Student: The target is the colanic acid biosynthesis acetyltransferase WcaF from Phycisphaerae: MILLRRCFWRCIGRLLFRCSPHPTYGYRRLLLKLAGMRQGRNVRFRRSVDIDHPWNISIGDLTMIGDDVLMRASAPIRIGARCVISQYCTLLTSTRETAPSEIMIEDDCWVATDSLVLPGARLEDGVVVGARAMVEGHLPGWQIATGEPAVARRERVLNTGS

The starting minibinder is: DEELRENVWFFLAQFVMYQADSPEMVEELAKENFGGDKEKVKKAIEILEEALKEGAKNKFFRQFFEEDIKKAIKSLKEWLKQ

The predicted pose of the binder on its target:
């Protein structure tokens, strides 16, 4: 079972995923589930998303993974519910200088365009990472973090109602 | 309708992600998320308006800025007029 899932993804699954028609979100979910990814309800992946090891990834309900997101899951990548991983983001669980280390993104997080999430990063509930940021280490919840390295700068403004 | 609420969430997320201010982008998102169905869009506007009133109590939409929700509602209303 485990060996078959990994062979499937490496041999044909990545190609089927990348060549899928744009609106076929359900088909892409099925391909990744066959490859061993754990998914909540109604997760969306654009076809240009590049995932090396789906079997090391879990993603919660209603999370969207945007165009050209790169996920390198030598160690686990865990993403919660209602997250947005914007286009061109890179999630790396290993580098040449570090041992593989898990990435943990909790619920309601937003990782803005072209950001880099490094091994061992932890984003608590409700973190926003600004565009072109570099995330290393732990970001406290319901904060907006920016820069290289990303640091919490200000509170995330919620819809407070009227 | 749980499926519609989920599609409204994705519409809003994409609207914010791409900063979809143009009528062409709004139409593309409406087709993708609502099938271009004007009745679904009317219900989507109601869902978004209720989310504004509920504020932080609405776990589904609380993470979005109030201004972004307002912009999305305005854009959908304009799409309906076409």
């Amino acid at each position: 079972m485990i060996l078959l899932r990994r062979c499937f993804w490496r041999c044909i699954g990545r190609l089927l995923f990348r060549c899928s028609p744009h609106p076929t979100y359900g088909y892409r979910r099925l391909l990744l589930k066959l490859a061993g990814m754990r998914q909540g309800r109604n997760v969306r992946f654009r076809r240009s998303v590049d995932i090396d090891h789906p079997w090391n990834i879990s993603i919660g309900d209603l999370t969207m993974i945007g165009d050209d997101v790169l996920m390198r899951a030598s160690a686990p990548i865990r993403i919660g519910a209602r997250c947005v991983i914007s286009q061109y983001c890179t999630l790396l669980t290993s580098t040449r200088e570090t041992a593989p280390s898990e990435i943990m993104i909790e619920d309601d997080c937003w990782v803005a365009t072209d950001s880099l999430v490094l091994p061992g990063a932890r984003l608590e509930d409700g973190v926003v990472v600004g565009a072109r940021a570099m995330v290393e280490g732990h970001l406290p919840g319901w904060q907006i973090a920016t820069g290289e390295p990303a640091v919490a700068r200000r509170e995330r403004v919620l819809n407070t109602g009227s | 309708d749980e499926e519609l609420r989920e599609n409204v969430w994705f519409f809003l997320a994409q609207f914010v992600m791409y900063q979809a201010d143009s009528p062409e982008m709004v139409e593309e998102l409406a087709k993708e998320n609502f099938g271009g169905d004007k009745e679904k869009v009317k219900k989507a506007i109601e869902i978004l308006e209720e989310a504004l009133k509920e504020g932080a109590k609405n776990k589904f939409f609380r993470q979005f800025f109030e201004e972004d929700i307002k912009k999305a509602i305005k854009s959908l209303k304009e799409w309906l007029k076409q």

Tutor: Every structure and binding outcome we discuss is computed rather than measured.

Student: Would E6N, Q14E, V16N and E54Q leave the binder holding the target any differently from the starting design?

Tutor: Yes, it is predicted to bind more strongly, and this design becomes the current lead. In the binder's first helix, Glu14 still rests against target Met64 but adds salt bridges to target Arg44 and Arg46. That charge pairing plausibly outweighs Asn6 giving up polar contacts with target Arg41 and Asn42, though the four changes can't be separated. Asn16 keeps touching target Trp110, and Gln54 only grazes the target.

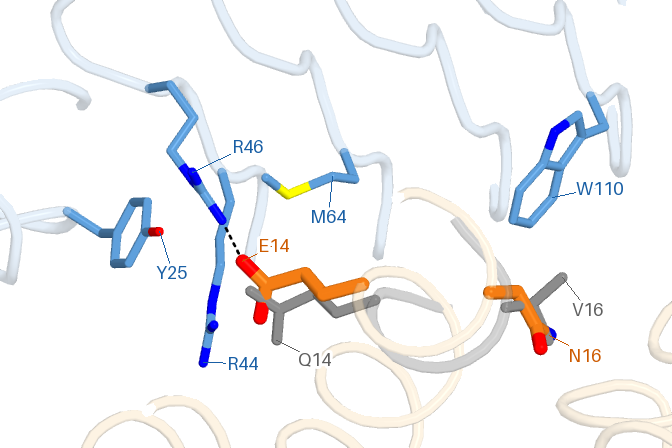
Q14E and V16N near target Arg44, Arg46, Met64 and Trp110, with old side chains gray, new ones orange and target residues blue. Throughout, dashed lines are the polar contacts of just the one model drawn; the text follows the consensus of the predictions, so the two can differ.

Student: Estimate whether E2R, M17V and E32D improve, impair or maintain binding.

Tutor: They are predicted to impair it. The binder's long Met17 spreads across target Met64, Val84, Ser86 and Trp110, whereas valine reaches only Met64 and Trp110. In the second helix, the shorter Asp32 keeps a hydrogen bond to target His22 but loses Tyr25 and Arg44. Arg2 also brings positive charge near target Arg41. Lost reach and repulsion may both contribute.

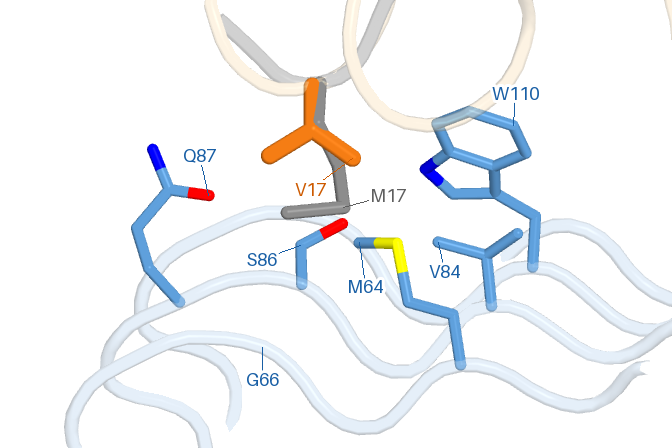
M17V beside target Met64, Val84, Ser86 and Trp110.

Student: Do A13L, L52H and R62I make this binder stickier?

Tutor: No, far less sticky, by prediction. Arg62, in the binder's loop, forms a salt bridge with target Asp108, lies against Trp142 and pairs backbones with Asn159. Isoleucine trades all that for contact with target Leu158, which looks the likeliest cost. Leu13 gains packing on target Met64 and Val84, while position 52 remains peripheral.

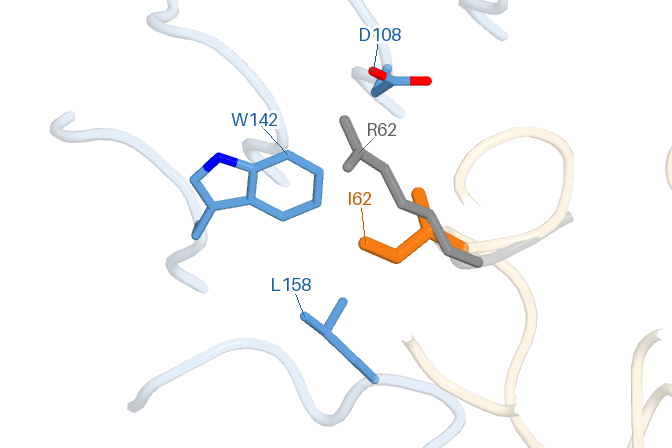
R62I with target Asp108, Trp142 and Leu158.

Student: I'd welcome your opinion on whether N6D, Y18Q, A51D and F60I push affinity up or down.

Tutor: Down, in the model. Asp6 recovers polar contacts with target Arg41 and Asn42, and Asp51 hydrogen bonds to target Asn159, but two binder aromatics disappear. Tyr18 hydrogen bonds to target Arg46 and Asp67, while glutamine only brushes Arg46. Ile60 loses the phenylalanine's contact with target Leu62. Those losses may outweigh the gains.

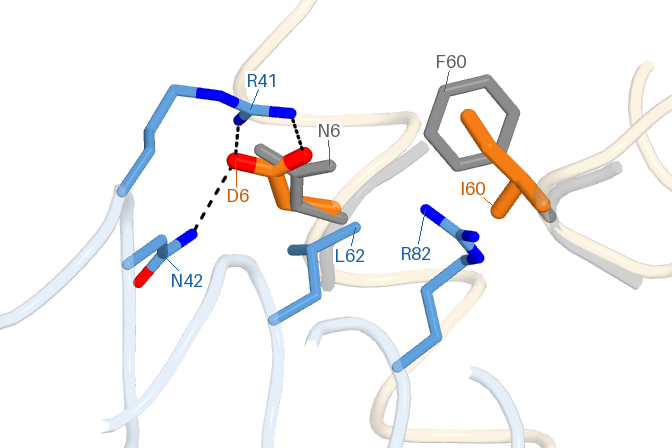
N6D and F60I near target Arg41, Asn42, Leu62 and Arg82.

Student: Can I order G55K, K59N and E66R without worrying about losing binding?

Tutor: No, predicted binding drops. Each new residue finds a partner on the target's tail: Lys55 with the Gly161 backbone, Asn59 with Thr160, and Arg66 with Asn159. However, binder Ala56 loses its backbone bond to target Asn159, binder Arg62 leaves Trp142, and binder Gln63 loses a bond to Arg156. The loop seems to exchange established contacts for less useful ones.

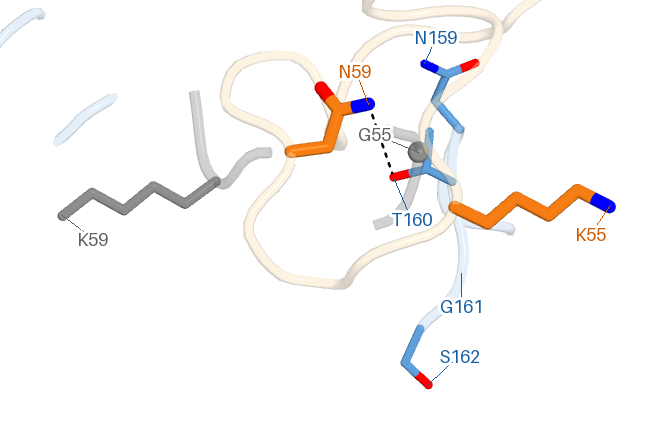
G55K and K59N beside target Asn159, Thr160 and Gly161.

Student: Compare the F10W, E14R, A51E design with the current lead: which binds more tightly?

Tutor: The lead, by a wide predicted margin. The variant has no reliable modelled placement, so I can only reason from the old contacts. Binder Phe10 sits among target Asn42, Arg44, Leu62 and Met64, where tryptophan may be too bulky. Arg14 would put positive charge where glutamate pairs with two target arginines.

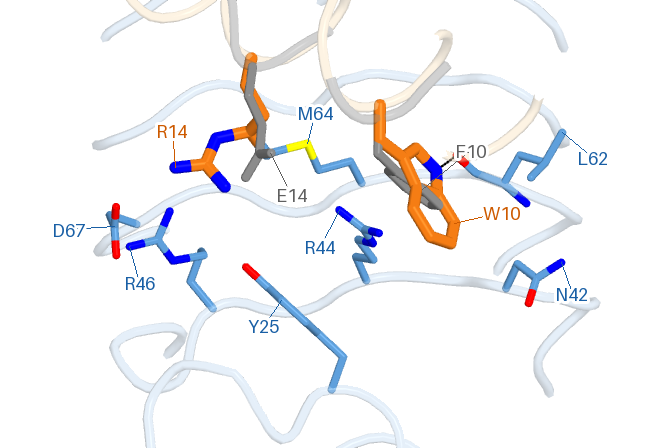
F10W and E14R with target Arg44, Arg46, Leu62 and Met64.

Student: Would A56T, F65S and E66A make the binder hold the target any differently?

Tutor: Yes, more strongly in the prediction, so this design becomes the current lead. In the binder's loop, Thr56 keeps the backbone bond to target Asn159 and adds packing against Leu158. Ser65 settles against target Val157, which phenylalanine only skimmed, while Ala66 makes glancing contacts. Binder Gly55 and Phe64 also gain backbone bonds to Asn159. Together, the changes seem to seat the loop more closely along the target's tail.

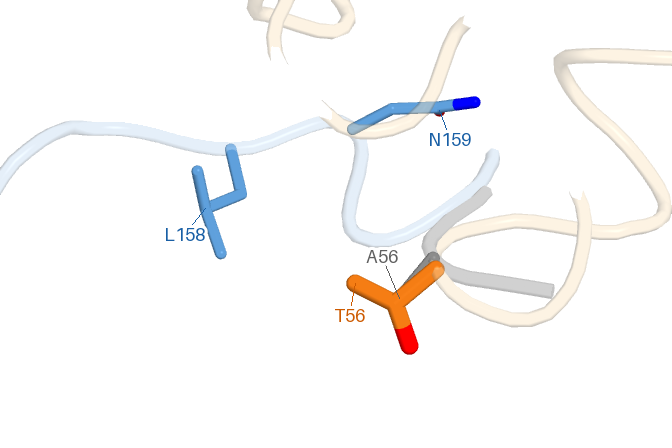
A56T beside target Leu158 and Asn159.

Student: What is your estimate for R62N, Q63K and S65Y: is binding improved, impaired or maintained?

Tutor: Greatly impaired, the model suggests. Binder Asn62 keeps the backbone bond but loses target Asp108 and Trp142. Binder Gln63, whose amide can both donate and accept hydrogen bonds, links target Asp108, Arg156 and the Arg82 backbone. Lysine replaces that network with a salt bridge to Asp108 and sits near the similarly charged Arg82, probably a poor exchange. Tyr65 still touches target Val157.

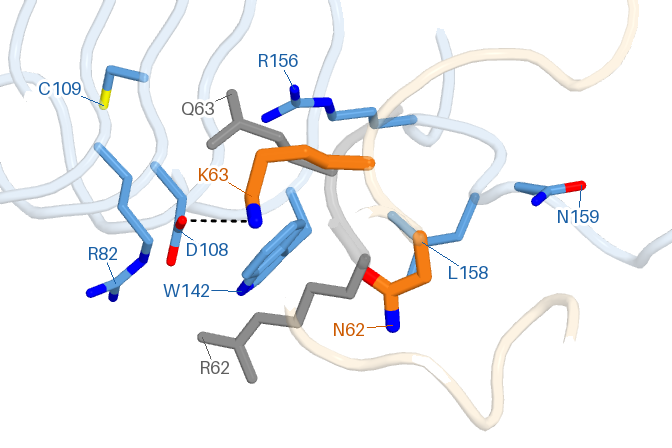
Q63K and R62N among target Arg82, Asp108, Trp142 and Arg156.

Student: Is the binder stickier with F10E, G55A, F61I and A66S?

Tutor: No, it is predicted to be much less sticky, and it finds no dependable position on the target. Glu10 removes a ring that contacts target Leu62 and Met64, and Ala55 might constrain the binder's loop. Positions 61 and 66 hardly touch the target in the lead. Without new contacts to examine, I can't identify the cause.

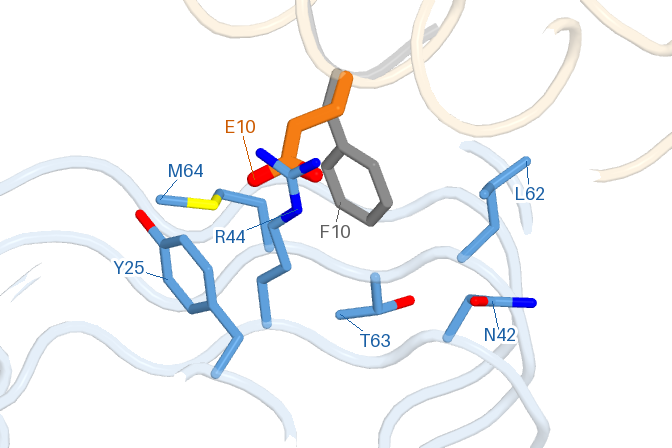
F10E, laid onto the earlier design's pose, near target Asn42, Arg44, Leu62 and Met64.

Student: In your view, do L52F, G55H and F64S move affinity up or down?

Tutor: Down, according to the prediction. Phe52 gains a backbone bond to target Asn159, and His55 lies along target Asn159, Thr160 and Gly161. But Ser64 loses the phenylalanine's packing against target Trp110, and binder Arg62 loses its backbone bond to Asn159. Extra contact at the tail apparently doesn't compensate.

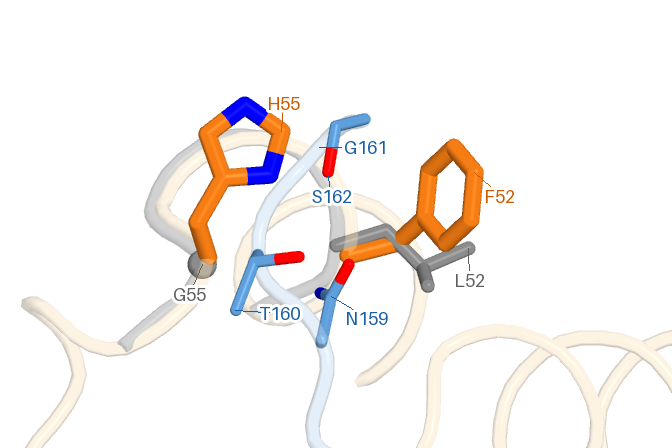
G55H and L52F along target Asn159, Thr160, Gly161 and Ser162.

Student: Could I order E14K, A51V and S65N and expect to keep binding?

Tutor: No, computed binding falls sharply. Lys14 hydrogen bonds to target Tyr25 and touches Met64, but it faces target Arg44 and Arg46 with the same charge, replacing both salt bridges with repulsion. Val51 and Asn65 preserve their predecessors' contacts, so charge reversal is the leading suspect.

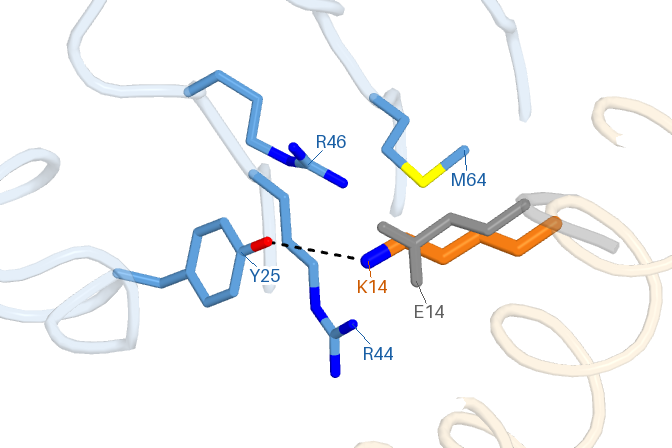
E14K with target Tyr25, Arg44, Arg46 and Met64.

Student: Which binds more tightly, the current lead or a design with E14D, E32D and N33F?

Tutor: The lead is predicted to, by far. Asp14 reaches target Arg46 but not Arg44. Asp32 has no lasting contact, giving up target His22, Tyr25 and Arg44, and Phe33 can't supply asparagine's hydrogen bond to Arg44. All three changes withdraw a partner from the same target arginine, suggesting that reach matters as well as charge.

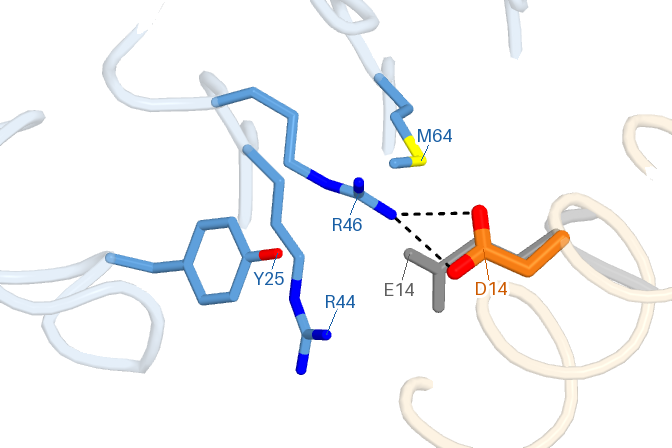
E14D near target Arg44 and Arg46.

Student: Would binding be any different with F10E, Q63N and S65D?

Tutor: No, essentially no different in the model, and the lead stays. Glu10 loses target Asn42 and Met64 but keeps Leu62 and adds a salt bridge to Arg44. Asn63 retains an amide, with hydrogen bonds to target Arg156 and the backbones of Arg82 and Cys109. Asp65 touches target Val157 and Leu158. So glutamate at binder position 10 can be tolerated, and it doesn't by itself explain the earlier design's lost placement.

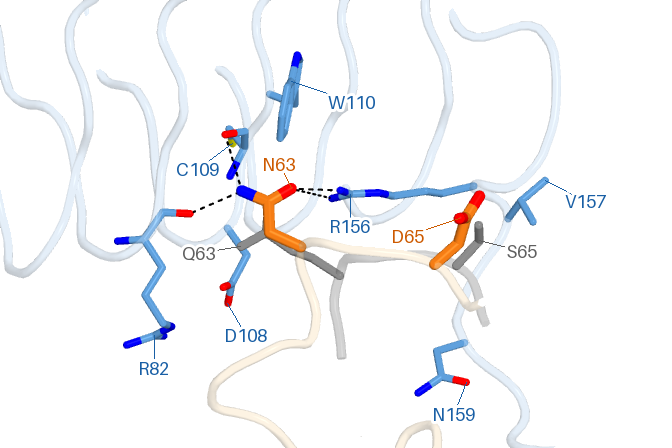
Q63N and S65D near target Arg82, Cys109, Arg156 and Val157.

Student: Estimate whether F10L, L52A and G55A improve, impair or maintain binding.

Tutor: The prediction is that they impair it. Leu10 keeps target Arg44, Leu62 and Met64 but loses Asn42, with no salt bridge in return. Ala52 and Ala55 both contact target Asn159, while binder Asn7 loses its bond to target Arg44. These small shifts don't point to one cause.

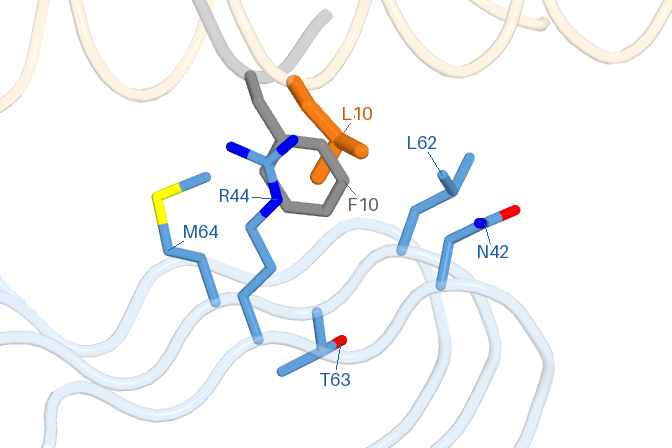
F10L among target Asn42, Arg44, Leu62 and Met64.

Student: Do F10T, M17I, A51R and S65Y make it stickier?

Tutor: No, its modelled stickiness is far lower. Of the four target residues that Phe10 touches, threonine keeps only Arg44. Ile17 holds target Trp110 but shifts from Ser86 and Gln87 toward Met64 and Val84. Arg51 loses a backbone bond to target Asn159, while Tyr65 adds Leu158. Two short, branched side chains may cover the target poorly, and they also suit a helix less well.

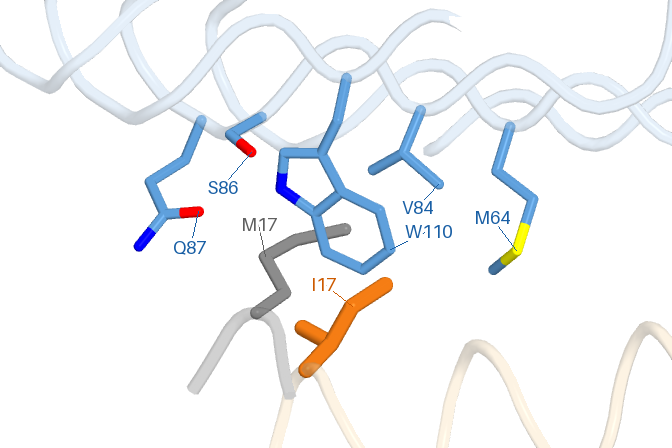
M17I with target Met64, Val84, Ser86, Gln87 and Trp110.

Student: What's your opinion of E14D, E32Y and A66P: affinity up or down?

Tutor: Down, as computed. Tyr32 lies against target His22 and Tyr25 and hydrogen bonds to the latter, but it can't form glutamate's salt bridge with Arg44. Asp14 again pairs only with target Arg46, so Arg44 loses both acidic partners, a likely cost. Pro66 touches target Asn159, though it may also strain the binder's fourth helix.

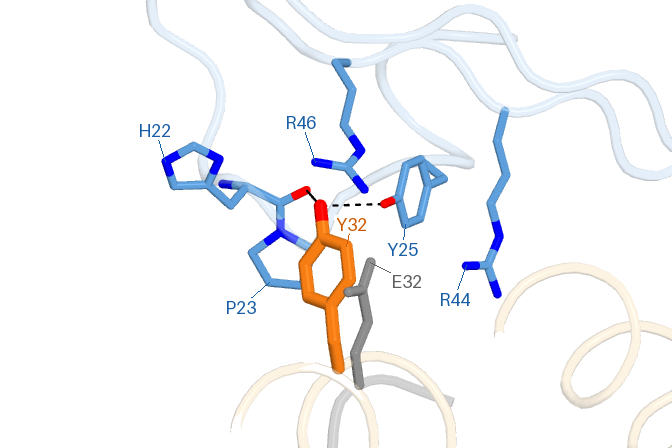
E32Y beside target His22, Tyr25 and Arg44.

Student: Can I order A13D, N33S and I69L without risking binding?

Tutor: No, binding is expected to drop steeply. Asp13 places a charge beside the target's hydrophobic Met64 and Val84, with no partner to offset it. Ser33 loses the hydrogen bond to target Arg44, as does binder Asn7, and binder Trp9 leaves target Leu62 and Val84. Leu69 keeps its contact with target Asn159, so the other two changes look more responsible.

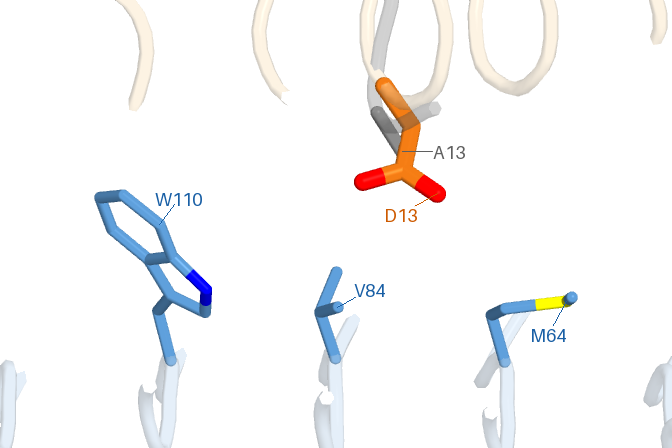
A13D near target Met64, Val84 and Trp110.

Student: Which design comes out best overall?

Tutor: The one carrying E6N, Q14E, V16N and E54Q plus A56T, F65S and E66A. It is predicted to bind far better than the starting design, with a confidently modelled interface.

Its sequence is: DEELRNNVWFFLAEFNMYQADSPEMVEELAKENFGGDKEKVKKAIEILEEALKQGTKNKFFRQFSAEDIKKAIKSLKEWLKQ

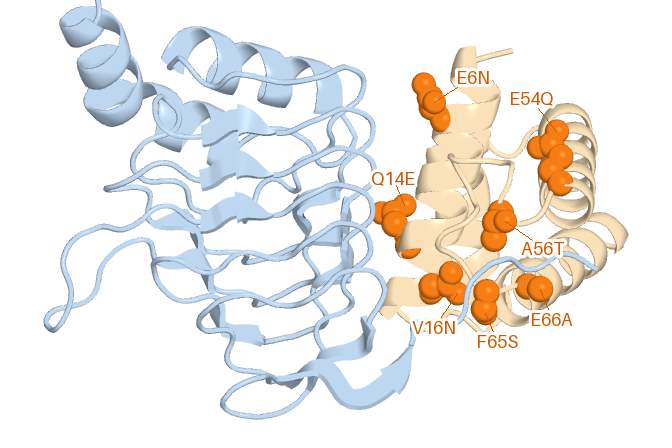
The final complex, with the target pale blue, the binder pale orange and the changed side chains as orange spheres.

Student: So what does this target want from a binder?

Tutor: The changes come in groups, so single positions remain inferences, but the predictions favor three features.

First, give the target's Arg44 and Arg46 acidic and hydrogen-bonding partners: glutamates at binder positions 14 and 32, supported by Asn7, Asn33 and Tyr18.

Second, cover the target's surface around Leu62, Val84 and Trp110 with large nonpolar side chains, as binder Trp9, Phe10, Met17, Phe60 and Phe64 do. Position 10 can also take glutamate, which pairs with target Arg44.

Third, keep the binder's loop close to the target's tail, with backbone bonds to Asn159. The predictions favor Gly55, Thr56 and a small polar residue at 65, with Arg62 reaching target Asp108 and Trp142, and an amide at 63 bonding to target Arg82 and Arg156.

They disfavor positive charge at binder position 14, shortening 14 or 32 to aspartate, branched replacements for Met17, and aspartate or leucine in place of Ala13. Extra contacts at the tail don't appear to repay the loss of established ones.